Side-chain changes in a nanobody designed against a Paraburkholderia protein

The starting design is a 116-residue nanobody modelled with its CDR2 loop against a mostly helical face of the target, an RNA polymerase alpha subunit C-terminal domain-containing protein from Paraburkholderia. All structures and outcomes here come from computed predictions, and no affinity has been measured.

Target, possibly one domain of the full protein: MSAATIRPAQDIDVLCLPKQMTRRLRAHGITTVAELCAKRPADILAVTWFGPDTVREIREVLQTYGLDLRDIDTEAA

Starting design: QVQLVESGGGLVQPRGSLRLSCAASGFTFDKSIMSWYRQAPGKEREMVSTIASLGLIINYSDSVKGRFTISRDNAKNTVYLHMNSLKPEDTAVYYCNAANSKLNPWGQGTQVTVSS

Predicted starting complex, target first:
């Protein structure tokens, strides 16, 4: 949904990630967009079966909505 | 020069198949989300499918899920849309789109016509 505005309290399902990816995020206590954006890349790497490529692509998806993970490089922008 | 060039459109019978290609140049393809959109006459452009830079995150609209498959070949700077079980309502101009932190270019489109 190219024109959609994402609100922090919305469920992570609005990001349209693969179902297994969403399921694993929920199992690690991440259920809202705000909760996901509060995590650092290292925190996402701790999710079972997540690797650096998965973290990179999650960041790419967030960036299409003007969001990102909590990261020192994105704070300077 | 940033460029996206779609190809592979045409006239096809219902329940037929088509493969669309989008060749990209002039930007960092392997750091870009690639998408297919379509627009039927008199309708708004709608998302068909998206694929993130490494192909791990893929999305489809509900109308095409199970019938269309998006893929990418980063060595060839090309994204594909394999369209199966085509229906007349799939008739549209199909557009390729790329998005990254710097750019959001669109291709000029390729026509897909599914005869009724």
């Amino acid at each position: 949904m190219s024109a959609a505005t994402i609100r922090p309290a919305q469920d992570i399902d609005v990001l349209c990630l693969p179902k297994q990816m969403t399921r694993r995020l929920r199992a690690h206590g991440i259920t809202t967009v705000a909760e996901l954006c509060a995590k650092r890349p290292a925190d996402i790497l701790a999710v079972t079966w997540f690797g650096p490529d998965t973290v990179r692509e999650i960041r790419e998806v967030l960036q299409t909505y003007g969001l990102d993970l909590r990261d020192i490089d994105t704070e300077a922008a | 020069q940033v460029q996206l060039v779609e190809s592979g459109g045409g006239l096809v019978q219902p329940r037929g198949s088509l493969r669309l290609s989008c060749a990209a140049s002039g930007f960092t393809f392997d750091k870009s989300i690639m998408s297919w959109y379509r627009q039927a006459p008199g309708k708004e452009r709608e998302m068909v499918s998206t694929i993130a830079s490494l192909g791990l995150i893929i999305n489809y609209s509900d109308s095409v899920k199970g019938r269309f498959t998006i893929s990418r070949d980063n060595a060839k700077n090309t994204v594909y849309l394999h369209m199966n079980s085509l229906k007349p309502e799939d008739t549209a101009v199909y557009y390729c789109n790329a998005a990254n932190s710097k750019l959001n270019p669109w291709g000029q489109g390729t026509q897909v016509t599914v005869s009724s």

Numbering runs sequentially along each chain, without an antibody scheme. Binder residues 53 to 57 form backbone hydrogen bonds to the target's Glu57 and Glu60, and binder Ser53 also bonds to Glu60 through its side chain. CDR1 sits beside the target's Arg56 and Glu60. Every change is in the binder, and each variant is built from and compared with the reference, the best design up to that point.

The first variant changes glycine 55 to aspartate. Gly55 hydrogen-bonds through its backbone to the target's Glu57. In the prediction, this variant seems to bind far less strongly than the reference. It has no reliable pose, possibly because it puts a negative charge near the target's Asp53 and Glu57, or because the loop needs glycine's flexibility.

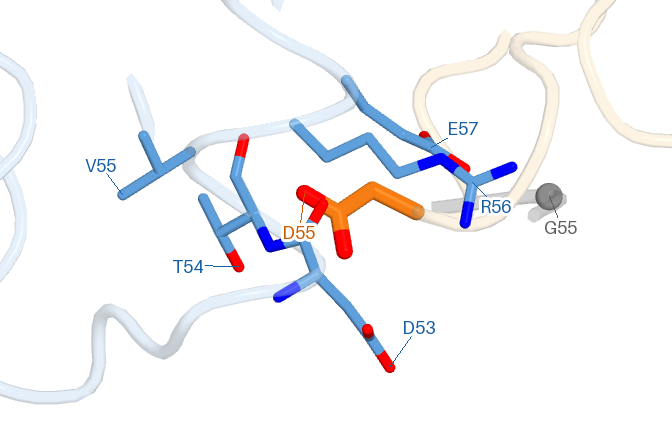
Glycine 55 to aspartate, overlaid on the earlier pose near target Asp53 and Glu57, with the old side chain gray, the new one orange and target residues blue. Dashes in these pictures mark polar contacts in a single prediction; only those that persist from model to model count as bonds in the text.

Next comes isoleucine 57 to histidine. Ile57 rests against the target's Leu17, Pro18, Met21, Glu57, Ile58 and Val61. The change appears to impair predicted binding severely. The complex becomes uncertain, and a flat, polar ring probably suits this mostly hydrophobic patch poorly.

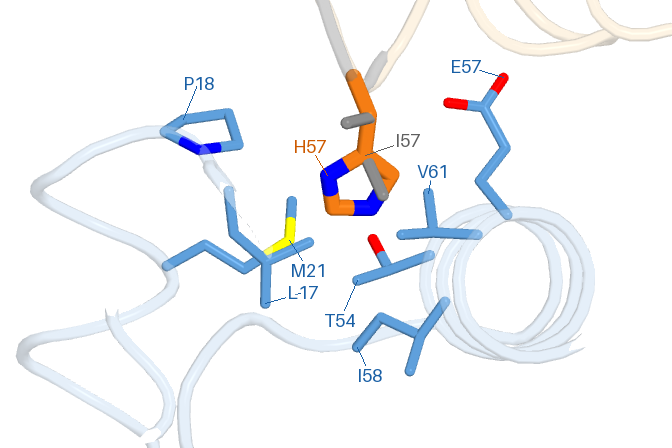
Isoleucine 57 to histidine, overlaid on the earlier pose near target Leu17, Met21 and Val61.

Aspartate 30 to tyrosine is paired with leucine 56 to asparagine. Asp30's backbone bonds to the target's Arg56, while Leu56 lies against its Asp53 and Glu57. What the pair produces is much weaker predicted binding. No dependable pose emerges, and either change could be responsible.

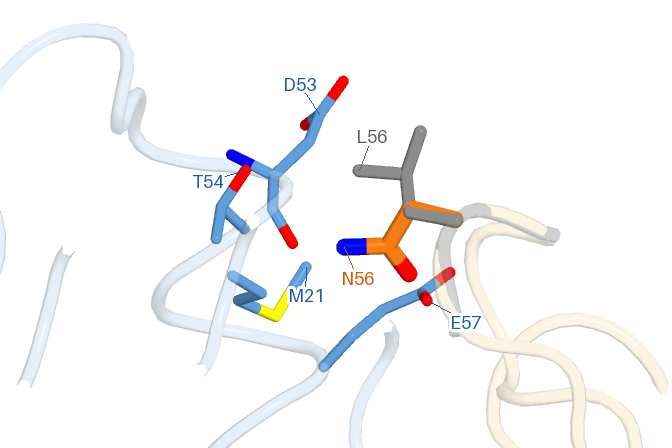
Leucine 56 to asparagine, overlaid on the earlier pose near target Asp53 and Glu57.

Another variant combines lysine 31 to glutamate with isoleucine 57 to arginine. Lys31 is close to the like-charged target Arg56, and Ile57 covers the hydrophobic patch. The binder's modelled hold is far weaker, and its placement is unresolved. Putting a charge on that patch may outweigh any relief of repulsion, though the two effects cannot be separated.

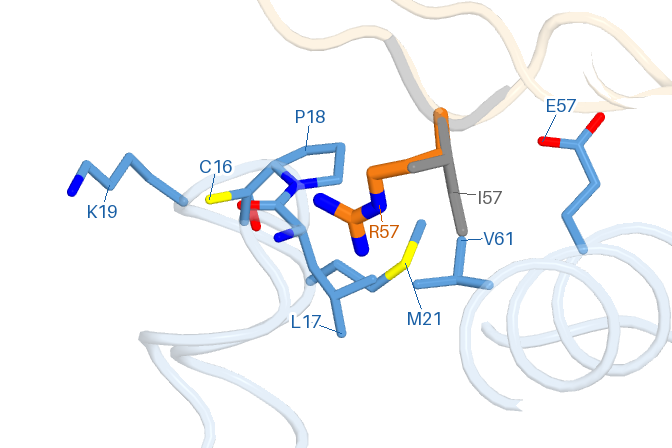
Isoleucine 57 to arginine, overlaid on the earlier pose near target Leu17, Met21 and Glu57.

Lysine 31 to tryptophan comes with leucine 54 to serine. Both old residues neighbor the target's Arg56, and Leu54 also touches its Asp53 and Glu57. This variant is predicted to bind much less strongly than the reference. With no trustworthy pose, lost packing at 54 and added bulk at 31 both remain plausible causes.

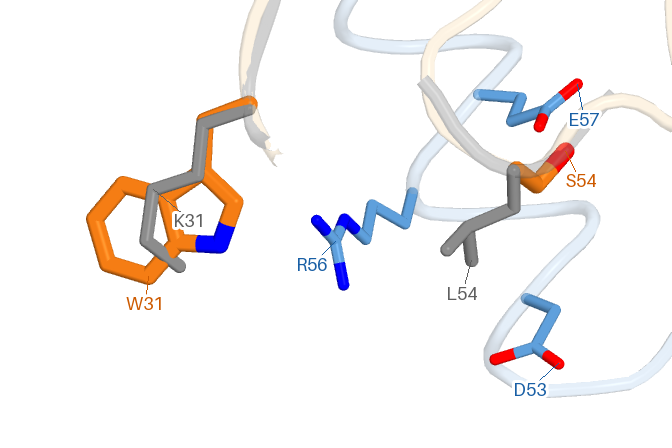
Leucine 54 to serine and lysine 31 to tryptophan, overlaid on the earlier pose near target Asp53, Arg56 and Glu57.

The next variant changes serine 32 to threonine in CDR1 and serine 101 to leucine in CDR3. Neither serine touches the target consistently. Together the changes appear to improve predicted binding, and this becomes the reference. The new residues make no steady contact either, and binder Asn59 loses its hydrogen bond and packing with the target's Cys16. The contacts do not explain the gain, and neither change can be credited alone.

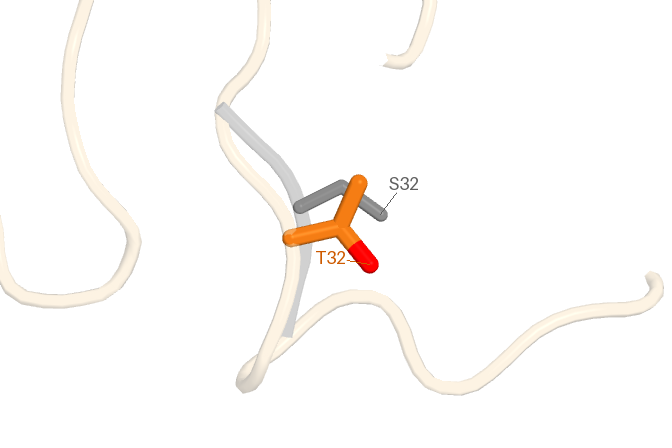
Serine 32 to threonine, with no target residue near enough to draw.

Isoleucine 57 to alanine shortens the side chain on the target's hydrophobic patch. The predicted result is much weaker binding. The pose is no longer dependable, presumably because a methyl group cannot cover the surface that isoleucine does.

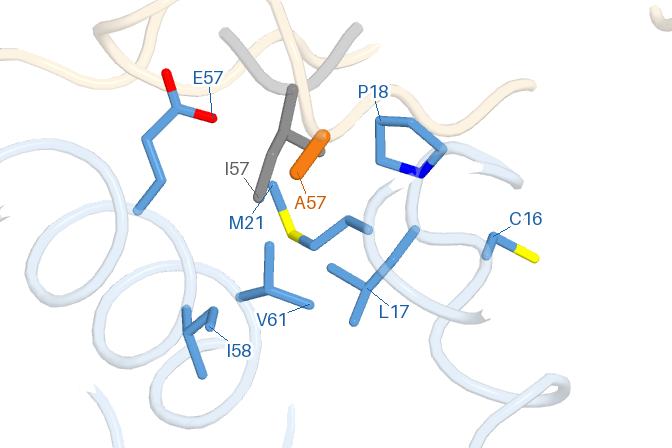
Isoleucine 57 to alanine near target Leu17, Pro18, Met21 and Val61.

Leucine 56 to histidine replaces the residue lying along the target's Asp53 and Glu57. The binder's computed hold is far weaker, with no settled placement. Although histidine can hydrogen-bond to acidic groups, leucine's nonpolar packing may matter more here.

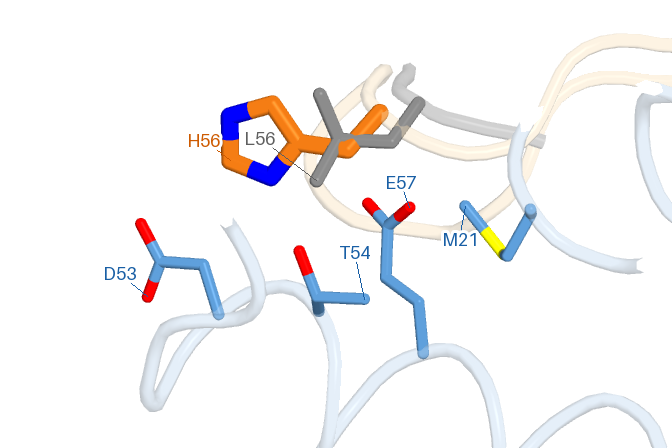
Leucine 56 to histidine near target Asp53, Thr54 and Glu57.

Aspartate 30 to glutamine removes a charge from a residue whose backbone bonds to the target's Arg56. In the model, this variant seems to bind about as strongly as the reference, which stays in place. Gln30 keeps that bond, and binder Asn59 regains its bond to the backbone of target Cys16. A contact made through the main chain probably depends little on the side chain.

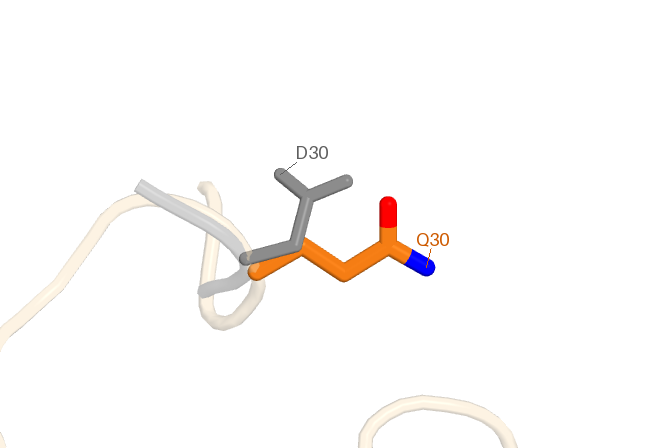
Aspartate 30 to glutamine, with no target residue within drawing range.

Alanine 52 to glycine removes a methyl group that touches the target's Glu57. This appears to impair predicted binding greatly. No convincing pose remains, perhaps because glycine both leaves a gap and loosens CDR2.

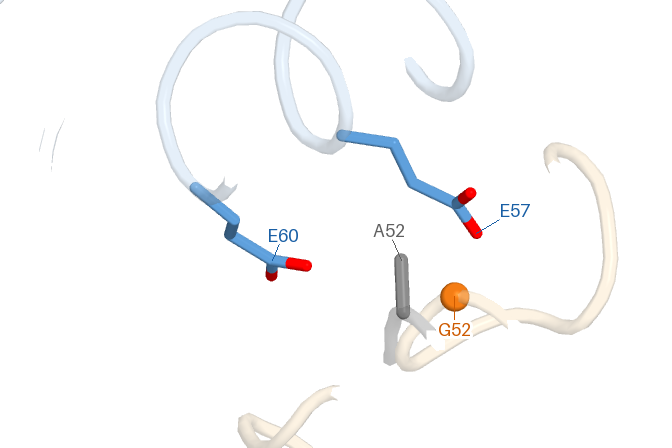
Alanine 52 to glycine near target Glu57 and Glu60.

Leucine 56 to phenylalanine puts an aromatic ring where leucine meets the target's Asp53 and Glu57. What it produces is far weaker modelled binding, without a reliable pose. Since phenylalanine is also hydrophobic, shape seems to matter as well.

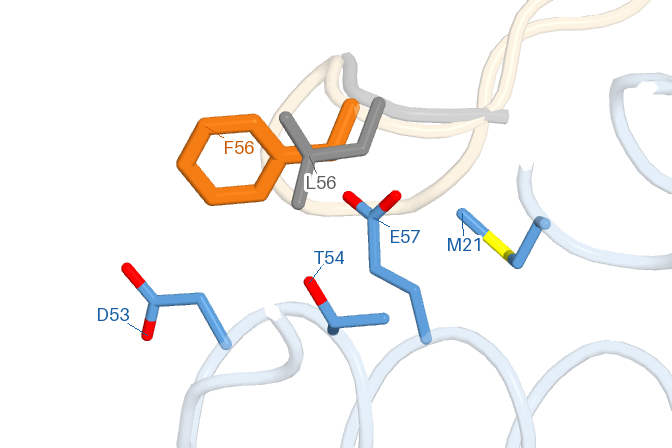
Leucine 56 to phenylalanine near target Met21, Asp53 and Glu57.

Leucine 56 to threonine offers the same two target residues a shorter, polar side chain. The binder's predicted hold is much weaker and its position uncertain. Threonine may lack leucine's reach, and branching next to the backbone could strain the loop.

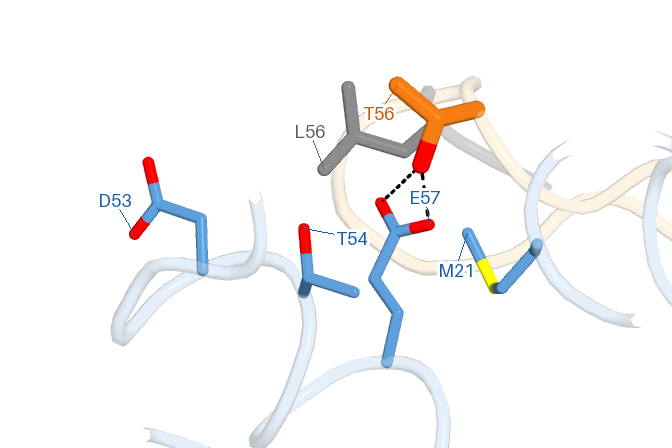
Leucine 56 to threonine near target Asp53, Thr54 and Glu57.

Lysine 31 to tyrosine is combined with isoleucine 57 to phenylalanine. In this reference Lys31 only grazes the target's Arg56 and Glu60, while Ile57 still covers the hydrophobic patch. The variant is expected to bind far less strongly. No clear pose forms; the ring at 57 may fit badly, but the change at 31 could contribute.

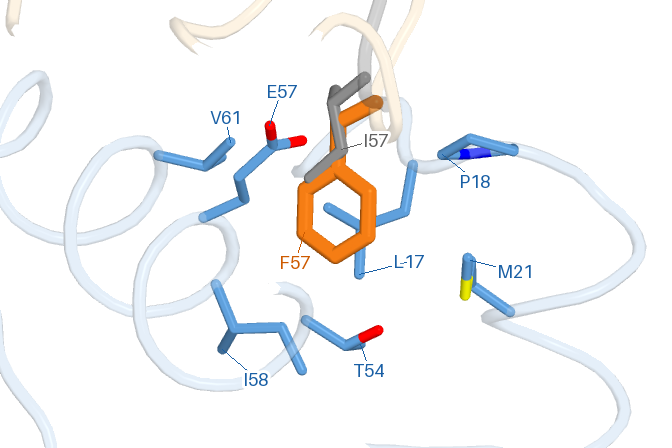
Isoleucine 57 to phenylalanine near target Leu17, Met21, Ile58 and Val61.

Leucine 56 to serine leaves a small, hydroxyl-bearing side chain facing the target's Asp53 and Glu57. It appears to impair computed binding severely. The complex is unresolved, consistent with a need for leucine's nonpolar bulk.

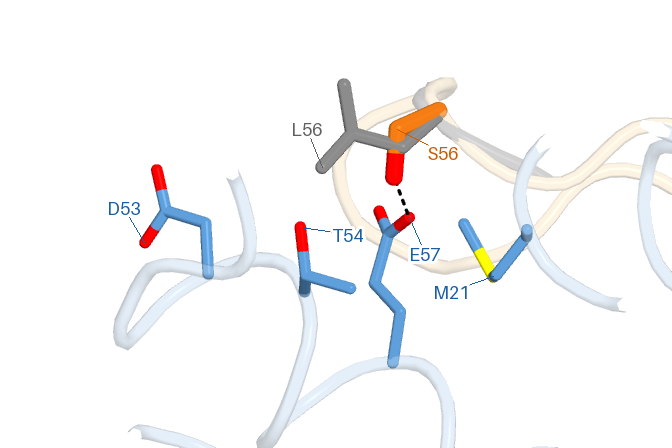
Leucine 56 to serine near target Asp53, Thr54 and Glu57.

Isoleucine 33 to serine alters a CDR1 residue resting on the target's Glu60. The predicted result is weaker binding. Ser33 hydrogen-bonds to Glu60, but this apparently does not repay the lost packing, perhaps because water already satisfies the glutamate well.

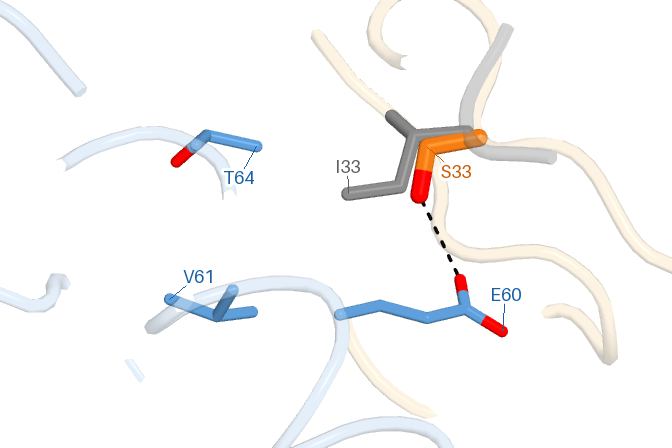
Isoleucine 33 to serine near target Glu60, Val61 and Thr64.

Leucine 56 to tyrosine brings both a ring and a hydroxyl to leucine's place beside the target's Asp53 and Glu57. The binder's modelled hold is far weaker, with no credible pose. As with phenylalanine, the ring is probably the wrong shape.

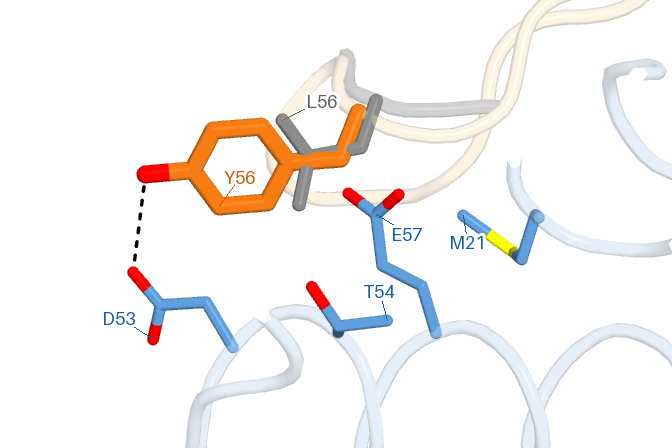
Leucine 56 to tyrosine near target Met21, Asp53 and Glu57.

Lysine 31 to tryptophan is now paired with leucine 56 to asparagine. Lys31 brushes the target's Arg56 and Glu60, and Leu56 lies on its Asp53 and Glu57. This variant is predicted to bind much less strongly than the reference, and cannot be placed reliably. The single changes at 56 make asparagine a likely cause, though it is never tested alone.

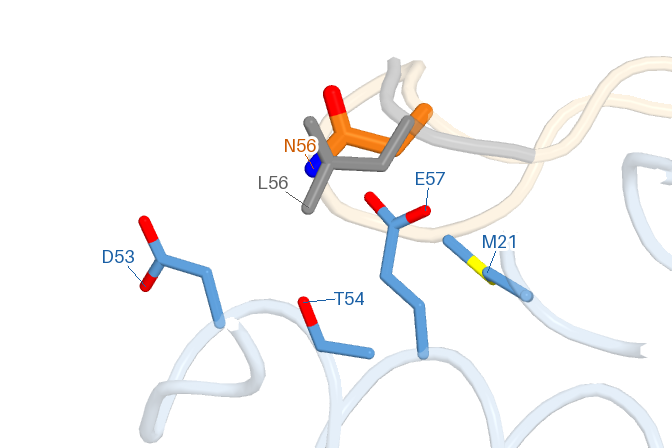
Leucine 56 to asparagine near target Met21, Asp53 and Glu57.

Leucine 54 to phenylalanine enlarges the residue lying across the target's Asp53, Arg56 and Glu57. The change appears to improve predicted binding, and the variant becomes the reference. Phe54 keeps these partners and the backbone bond to Glu57. Binder Leu56 now also touches target Thr54, and Asn59 bonds to the backbone of target Cys16 again, while Asp30 loses its bond to target Arg56. The ring probably covers the stems of the charged side chains more fully, and may interact favorably with the arginine's positive charge.

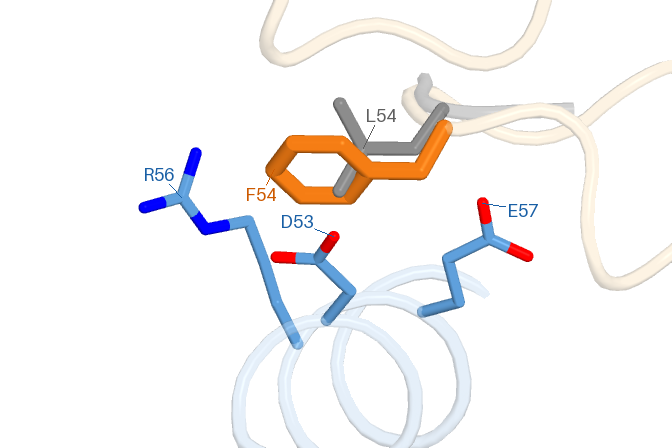
Leucine 54 to phenylalanine near target Asp53, Arg56 and Glu57.

Alanine 99 to tyrosine alters a CDR3 residue with no steady target contact. What it produces is tighter predicted binding, and the change is kept. Tyr99 hydrogen-bonds to the backbone of the target's Gln63 and lies against its Thr64, while binder Leu101 now touches Gln63. The longer side chain seems to bridge a gap that alanine cannot, bringing CDR3 into the interface.

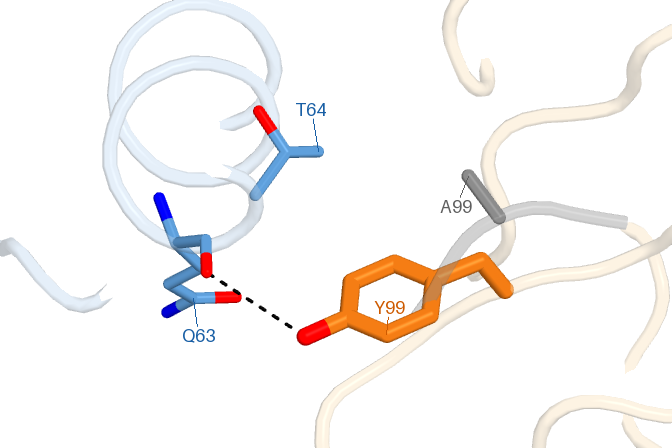
Alanine 99 to tyrosine near target Gln63 and Thr64.

This last variant is the best overall, with a confidently modelled interface and far stronger predicted binding than the start. It carries serine 32 to threonine, leucine 54 to phenylalanine, alanine 99 to tyrosine and serine 101 to leucine.

Final design: QVQLVESGGGLVQPRGSLRLSCAASGFTFDKTIMSWYRQAPGKEREMVSTIASFGLIINYSDSVKGRFTISRDNAKNTVYLHMNSLKPEDTAVYYCNAYNLKLNPWGQGTQVTVSS

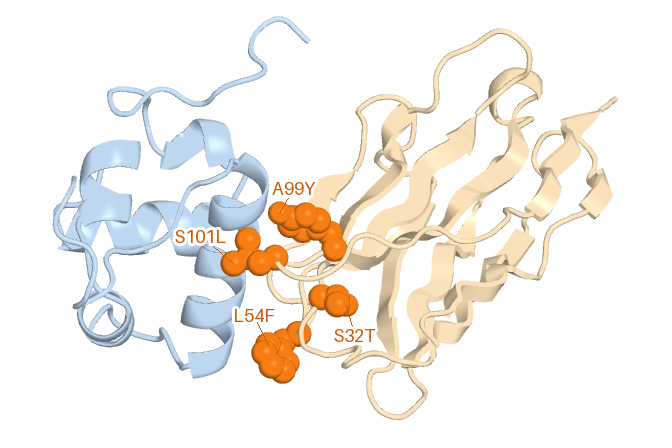
The whole final complex, with the target pale blue, the binder pale orange and side chains that differ from the start as orange spheres.

For this target, the predictions favor an interface carried by binder residues 52 to 57, with backbone hydrogen bonds to the target's Glu57 and Glu60. They favor keeping Ala52 and Gly55, leucine at 56 and isoleucine at 57 on the hydrophobic patch. Position 54 does best with an aromatic ring, position 33 prefers isoleucine's packing to serine's hydrogen bond, and tyrosine at 99 extends the interface to the target's Gln63 and Thr64. Position 30 tolerates glutamine, while changes at 31, 32 and 101 are never isolated. The predictions argue against an acidic residue at 55, glycine at 52, and small, polar or aromatic replacements at 56 and 57. Although much of this face is charged, they favor closely fitting nonpolar side chains around the backbone hydrogen bonds.